Mutations at the interface between a minibinder and UPF0102 protein EOI86_13195

The binder covered a surface of helix and strand on UPF0102 protein EOI86_13195, from Alphaproteobacteria. The helical part offered mostly aromatic and aliphatic side chains, while the strand part was rich in positive charge. All structures and binding outcomes described here were computed rather than measured.

Target sequence: MSDTRKQAERRGRWAETFAFLYLVAKGYRPVARRLKTPVGELDLVMRRGEILAVVEVKARPSLDLAAEAISPRQWQRLMRAVEWLTAGRPALARLAIRFDAVLVSGVSIRHVKDAWRP

Starting minibinder, 85 residues: MDKKEYLKEMKEDYKEDKEEFKYALRLLKKRLKKLKSEDGSEENKKEVKRFEKVLKFLEKIVKEFLEEQLEEIKEFEEEFEEEEQ

The predicted pose of the binder on its target:
Amino acid sequence: MSDTRKQAERRGRWAETFAFLYLVAKGYRPVARRLKTPVGELDLVMRRGEILAVVEVKARPSLDLAAEAISPRQWQRLMRAVEWLTAGRPALARLAIRFDAVLVSGVSIRHVKDAWRP
Amino acid sequence: MDKKEYLKEMKEDYKEDKEEFKYALRLLKKRLKKLKSEDGSEENKKEVKRFEKVLKFLEKIVKEFLEEQLEEIKEFEEEFEEEEQ
């Protein structure tokens, strides 16, 4: 395992923690963190009002690079994962699902609501 | 993944999350301490009070989330033990 891969993993884990705290401070409540599903892993699932936000977190040296790191294939996988999550949970299935991104660069955080529409 | 391995992973995830939140909250506390040591202007004092309020709220929500994760682990353990009887 290269040191670069370990550094990227650690950056990603801390970015998720900061994103979690940042969204809570904005009034979101946590539903799940690093949830493993048969079709993929969800970074953060947060709720605010009638919105269930599926949040993908990306950390890069700049916010522009972080925005480029989220591919359409990744978003499609997140859609399948949240469909699995809500299938057996009526309280979550009633909520409007929104796919968001949280982009992290050092101490800078940008929350992009509705970053992807299927 | 069998149920024993899944339970072990749940416990490891909980431990890692707890340590990560502990570290992140400690960094915020250090930032608050630095802010308190700066200029004592009324604007700075208001910022300190706001930061303290947000930090306390974050600690509460993190505590509640971790307690929910731990309860899920306990419920899974009970179901696993019942299946083995």

On binder helix 1, D13, D17 and E20 formed salt bridges with a basic group of target residues, R13, R33, R34 and K36. Binder F21 lay against target T17, F20, L21 and R33. On helix 2, binder F57, L58, I61 and F65 covered a patch that included target F20, L21, V24 and P30. Each design was made from the best one so far, the baseline, and compared with it. Mutations always refer to the binder.

1. S37E, in helix 1, left predicted binding about the same. Neither serine nor glutamate kept a steady contact with the target, which probably explains why the added charge mattered so little. The starting design remained the baseline.

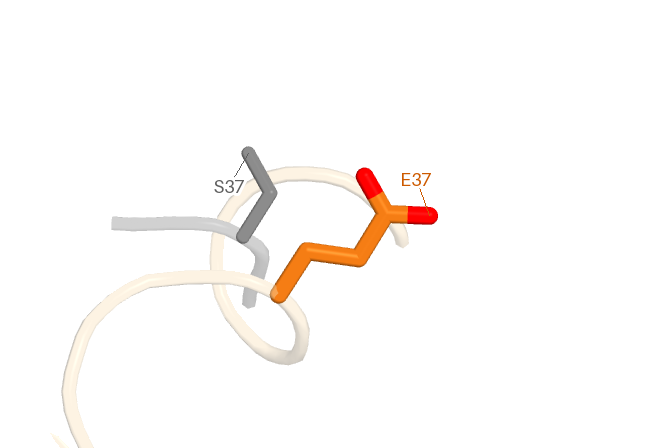
S37E is shown with the old side chain gray and the new one orange; target residues, blue in close-ups, are too distant to appear here. In every panel, a dashed line is a polar contact in that particular model; only those that persist from model to model count as bonds in the text.

2. F65Y, in helix 2, had a large negative predicted effect and was not kept. Tyrosine met target F20, P30 and R33, as phenylalanine had, so its hydroxyl may have been costly to place in largely nonpolar surroundings. Other contacts also shifted: binder E16 and D17 engaged target R13, but binder D13 lost its salt bridge to target K36, and binder K60 approached the like-charged target R29.

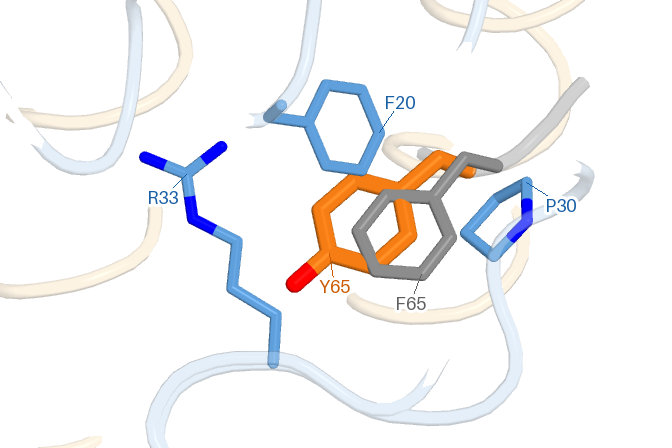
F65Y is shown with target F20, P30 and R33.

3. With D13I, in helix 1, predicted binding was stronger. The aspartate's salt bridge to target K36 gave way to isoleucine packing against target R34, and binder E16 gained a salt bridge to that arginine. Arginine has a hydrocarbon stem as well as a charged tip, so a nonpolar neighbour combined with an acidic one may have suited it. This design became the baseline.

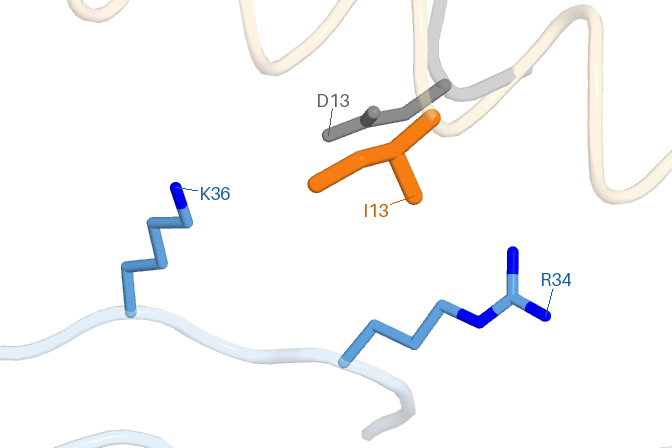
D13I is shown with target R34 and K36.

4. E16I and V54E together made predicted binding much weaker. Isoleucine at position 16 gave up the salt bridge to target R34 and found no stable contact in return. In helix 2, glutamate at 54 only grazed target A25, as valine had. Either the lost ion pair or the new charge beside a nonpolar residue could have been responsible, and neither mutation was retained.

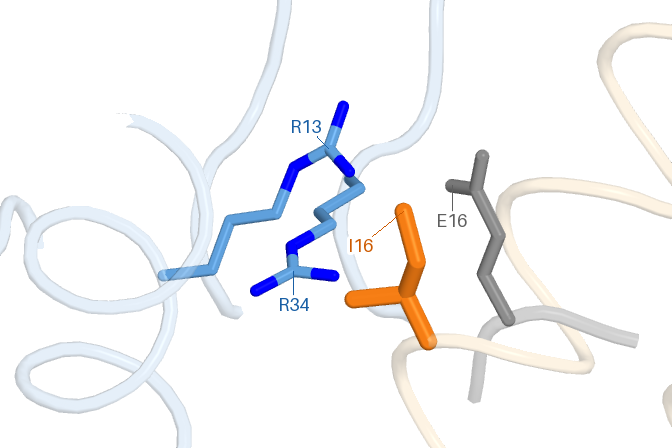
E16I is shown with target R13 and R34.

5. The predicted effect of E16D with A24R, both in helix 1, was strongly negative. The shorter acid at 16 scarcely reached target R34 and lost the salt bridge. Alanine at 24 had rested on target F18, whereas arginine lay against target W14 and T17. Binder E20 also lost contact with target R13, and binder Y23 with target W14, suggesting that the bulky arginine disturbed its neighbours. The baseline was unchanged.

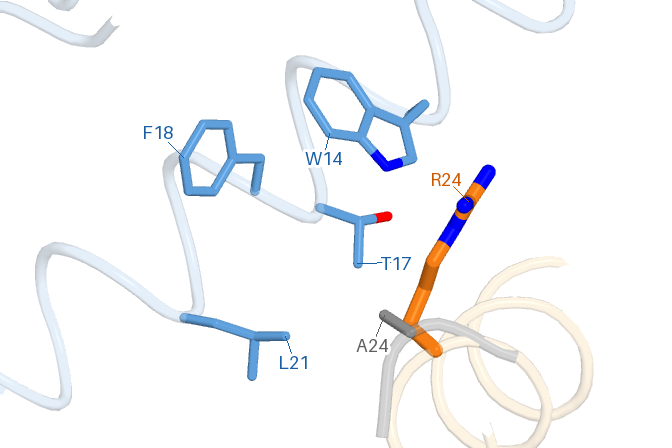
A24R is shown with target W14, T17, F18 and L21.

6. V54A gave weaker predicted binding and was discarded. Valine had made only glancing contact with target A25, and alanine made none that persisted. So small a contact does not fully explain the result; valine may also have supported the binder's own packing.

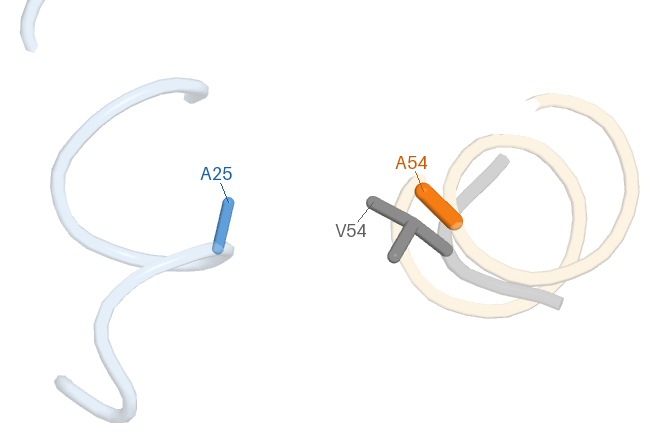
V54A is shown with target A25.

7. Combining A24E with V62I had a large negative predicted effect. The binder could no longer be placed reliably on the target, so its new contacts were unknown. In the baseline, binder A24 sat against target F18, and binder V62, in helix 2, lightly brushed target F20 and L21. A charge beside the aromatic ring was a plausible cause, although extra bulk at 62 could have contributed. Both mutations were dropped.

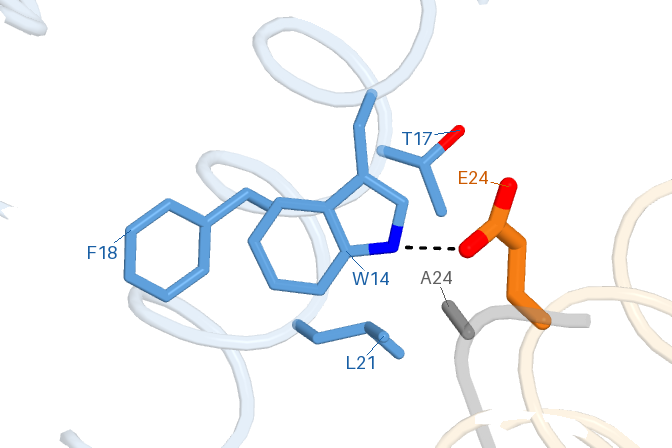
A24E is shown with target W14, T17, F18 and L21.

8. F57L and L58N, neighbours in helix 2, produced stronger predicted binding. Leucine at 57 kept the contact with target V24 but not that with target R29. Asparagine at 58 still lay against target L21 and V24, and its amide added a hydrogen bond to the backbone of target L21. Binder V54 took over the packing against target A25, and binder E16 gained a salt bridge to target R13. The separate contributions were unresolved, and both mutations entered the baseline.

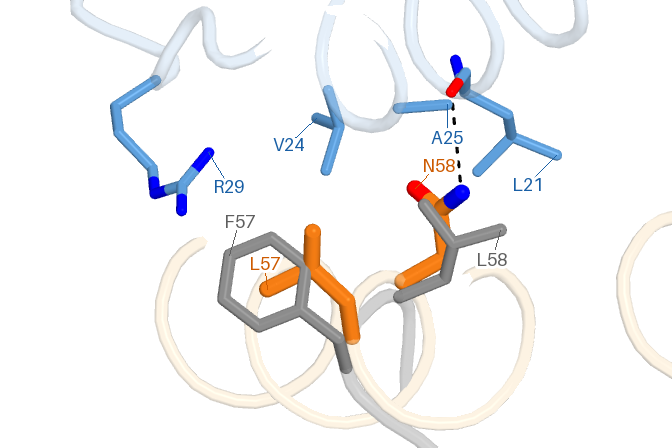
L58N and F57L are shown with target L21, V24, A25 and R29.

9. After E9Q, N58E and F65Y, predicted binding was much weaker, and the baseline stood. In helix 1, glutamine at 9 lost both the packing and the salt bridge with target K36. Glutamate at 58 stayed against target L21 and V24 without the backbone hydrogen bond. Tyrosine at 65 kept target F20, P30 and R33 but lost target A32. Given design 2, F65Y probably accounted for at least part of the decline.

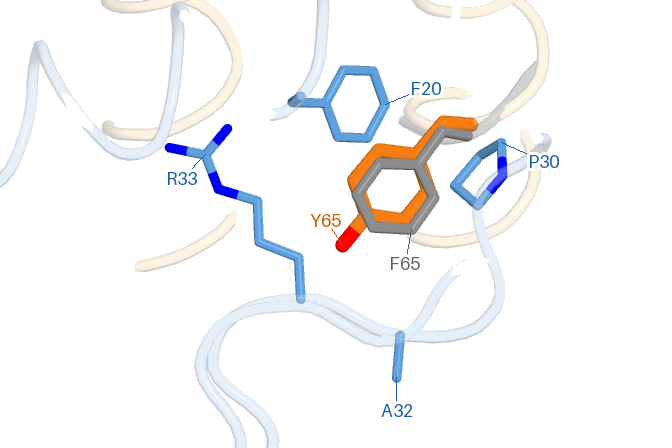
F65Y is shown with target F20, P30, A32 and R33.

10. E9D, Y23D and N58L had a roughly neutral predicted effect and were not carried forward. Aspartate at 9 preserved the salt bridge to target K36, and aspartate at 23, in helix 1, met target W14 as tyrosine had. Leucine at 58 contacted target L21 and V24 without the hydrogen bond, while binder V54 lost its packing against target A25. Unless the other mutations compensated, that hydrogen bond was not essential.

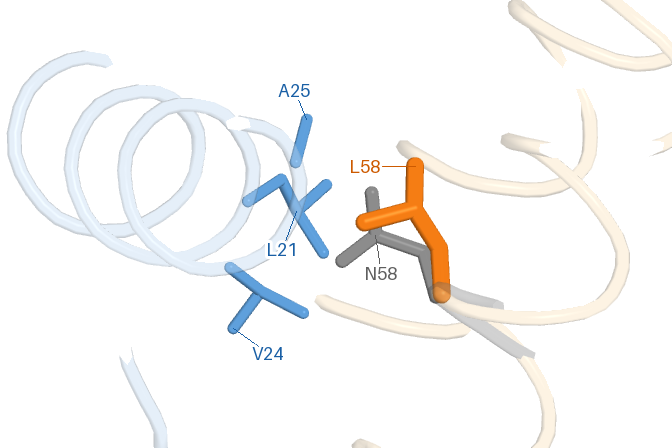
N58L is shown with target L21, V24 and A25.

11. With E9L and I61T, predicted binding was essentially unchanged. Leucine at 9 lay along target K36 without the former salt bridge. In helix 2, the smaller threonine at 61 retained target V24 and P30 but no longer reached target R29. Both lost interactions appeared dispensable in this combination, and the baseline stayed as it was.

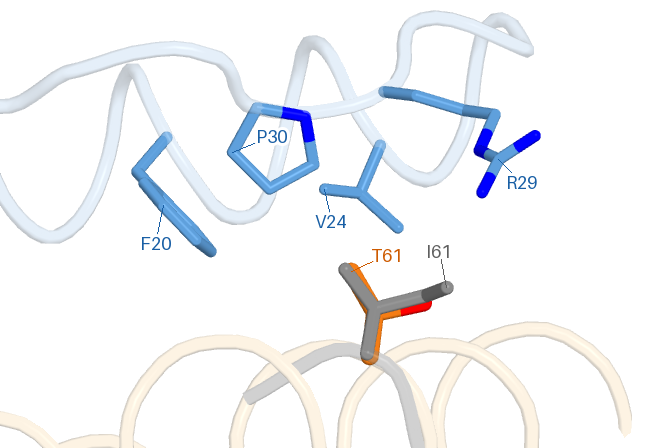
I61T is shown with target F20, V24, R29 and P30.

12. I13L, F21E and I61L led to far weaker predicted binding and were rejected. No dependable bound arrangement emerged. The mutations at 13, near target R34, and at 61, on target V24, R29 and P30, altered shape but stayed nonpolar. F21E instead put a charge where a ring had spanned target T17, F20, L21 and R33. It was the likeliest cause, though it was not tested alone.

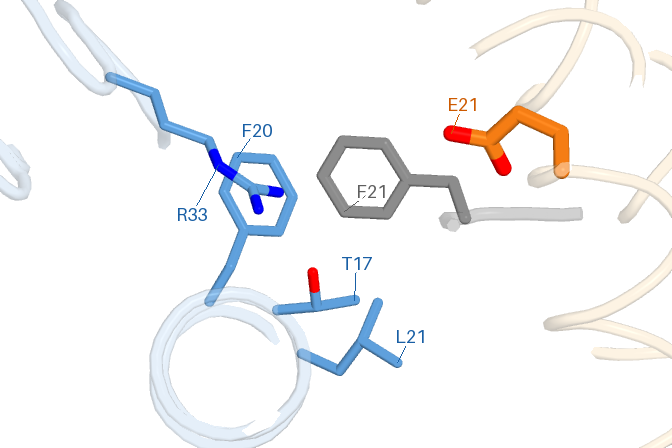
F21E is shown with target T17, F20, L21 and R33, with the variant superimposed on the earlier design's pose.

13. For E20I, in helix 1, the predicted effect was strongly negative, and the glutamate was kept. It had formed salt bridges to target R13 and R33, a hydrogen bond to target T17, and packing contacts with target R13 and W14. Isoleucine could supply none of the polar interactions, and the binder's position became uncertain. An acid here probably helped to anchor the helix between the two arginines.

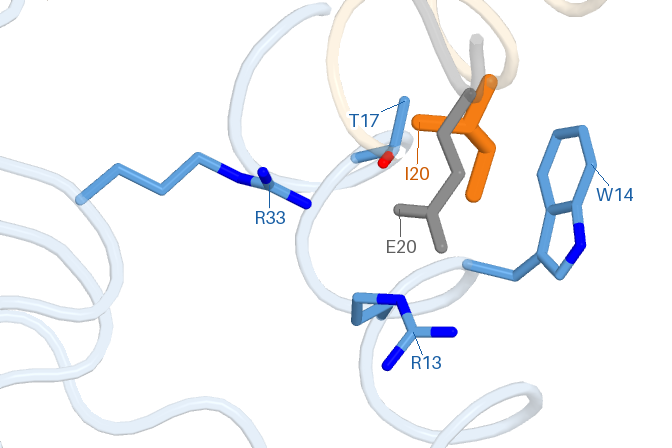
E20I is shown with target R13, W14, T17 and R33.

14. Y23D alone made little difference to predicted binding and was not adopted. Aspartate still touched target W14, although binder E16 lost its salt bridge to target R13. As in design 10, the aromatic ring at 23 seemed unnecessary.

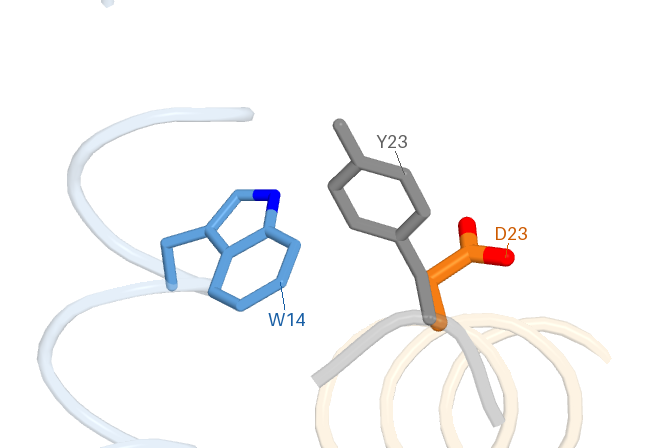
Y23D is shown with target W14.

15. E9L, E20D and L27F, all in helix 1, had a positive predicted effect. Leucine at 9 again packed against target K36 without a salt bridge. Aspartate at 20 lost target W14 and T17 but still paired with target R13 and R33, while binder E16 lost its salt bridge to target R13. Phenylalanine at 27 settled against target F18, which leucine had hardly reached, and binder L25 and L28 gained contacts with target L21 and F18, respectively. Broader nonpolar coverage of the target helix may explain the gain, though no mutation was isolated. All three joined the baseline.

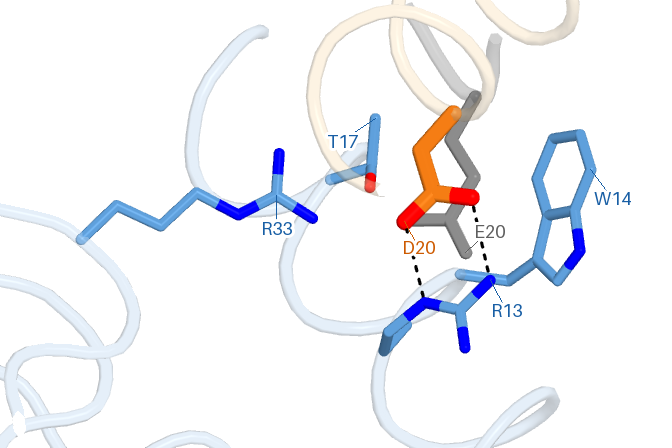
E20D is shown with target R13, W14, T17 and R33.

16. E16Y, F21L and L28F left predicted binding much weaker and were not kept. Tyrosine at 16 only skimmed target R13 and R34, losing the salt bridge to the latter. Leucine at 21 retained target F20 but not target T17, L21 or R33. Phenylalanine at 28 reached target L21 as well as F18, yet binder A24 and F27 came away from target F18, perhaps through crowding. A new salt bridge from binder D20 to target R34 evidently did not make up for these losses.

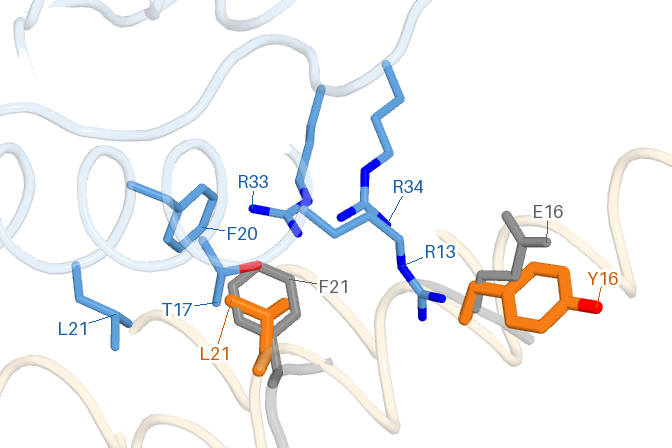
F21L and E16Y are shown with target R13, T17, F20, L21, R33 and R34.

Design 15 was the best overall, with far stronger predicted binding than the starting design and a confidently modelled interface. It carried E9L, D13I, E20D, L27F, F57L and L58N.

Final sequence: MDKKEYLKLMKEIYKEDKEDFKYALRFLKKRLKKLKSEDGSEENKKEVKRFEKVLKLNEKIVKEFLEEQLEEIKEFEEEFEEEEQ

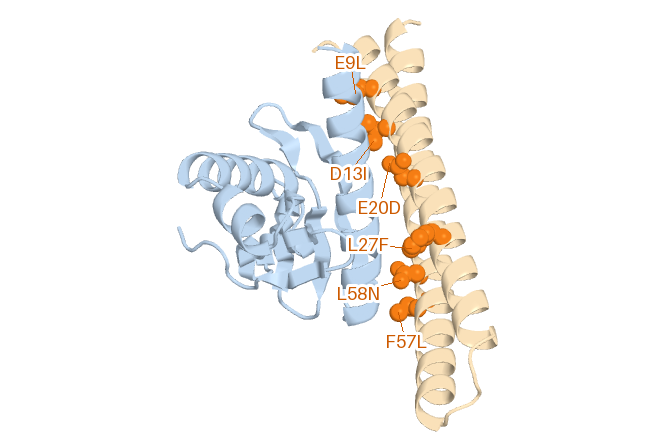
The final complex is shown with the target pale blue, the binder pale orange and the side chains that differ from the start as orange spheres.

The predictions favored a binder that met the target's arginines with acids and its nonpolar helix face with well-fitted hydrophobic groups. Binder E16, D17 and D20 supplied the salt bridges to target R13, R33 and R34. Either acid served at 20, whereas 16 appeared to need the reach of glutamate. Basic residues did not always call for an acid, since binder L9 and I13 packed along target K36, with I13 also meeting target R34.

For the nonpolar surface, the predictions favored phenylalanine at binder positions 21 and 65, both against target F20 and R33, and a small A24 with F27 and L28 around target F18. On helix 2, binder V54, L57, N58 and I61 covered target L21, V24, A25 and P30, with asparagine or leucine tolerated at 58. Binder positions 23 and 37 accepted an acid with little predicted effect. The clearest changes to avoid were tyrosine at 65, isoleucine in place of the acid at 20 and, less severely, alanine at 54. Designs with several mutations also argued, less directly, against replacing binder E16 or F21 and against large charged residues at 24.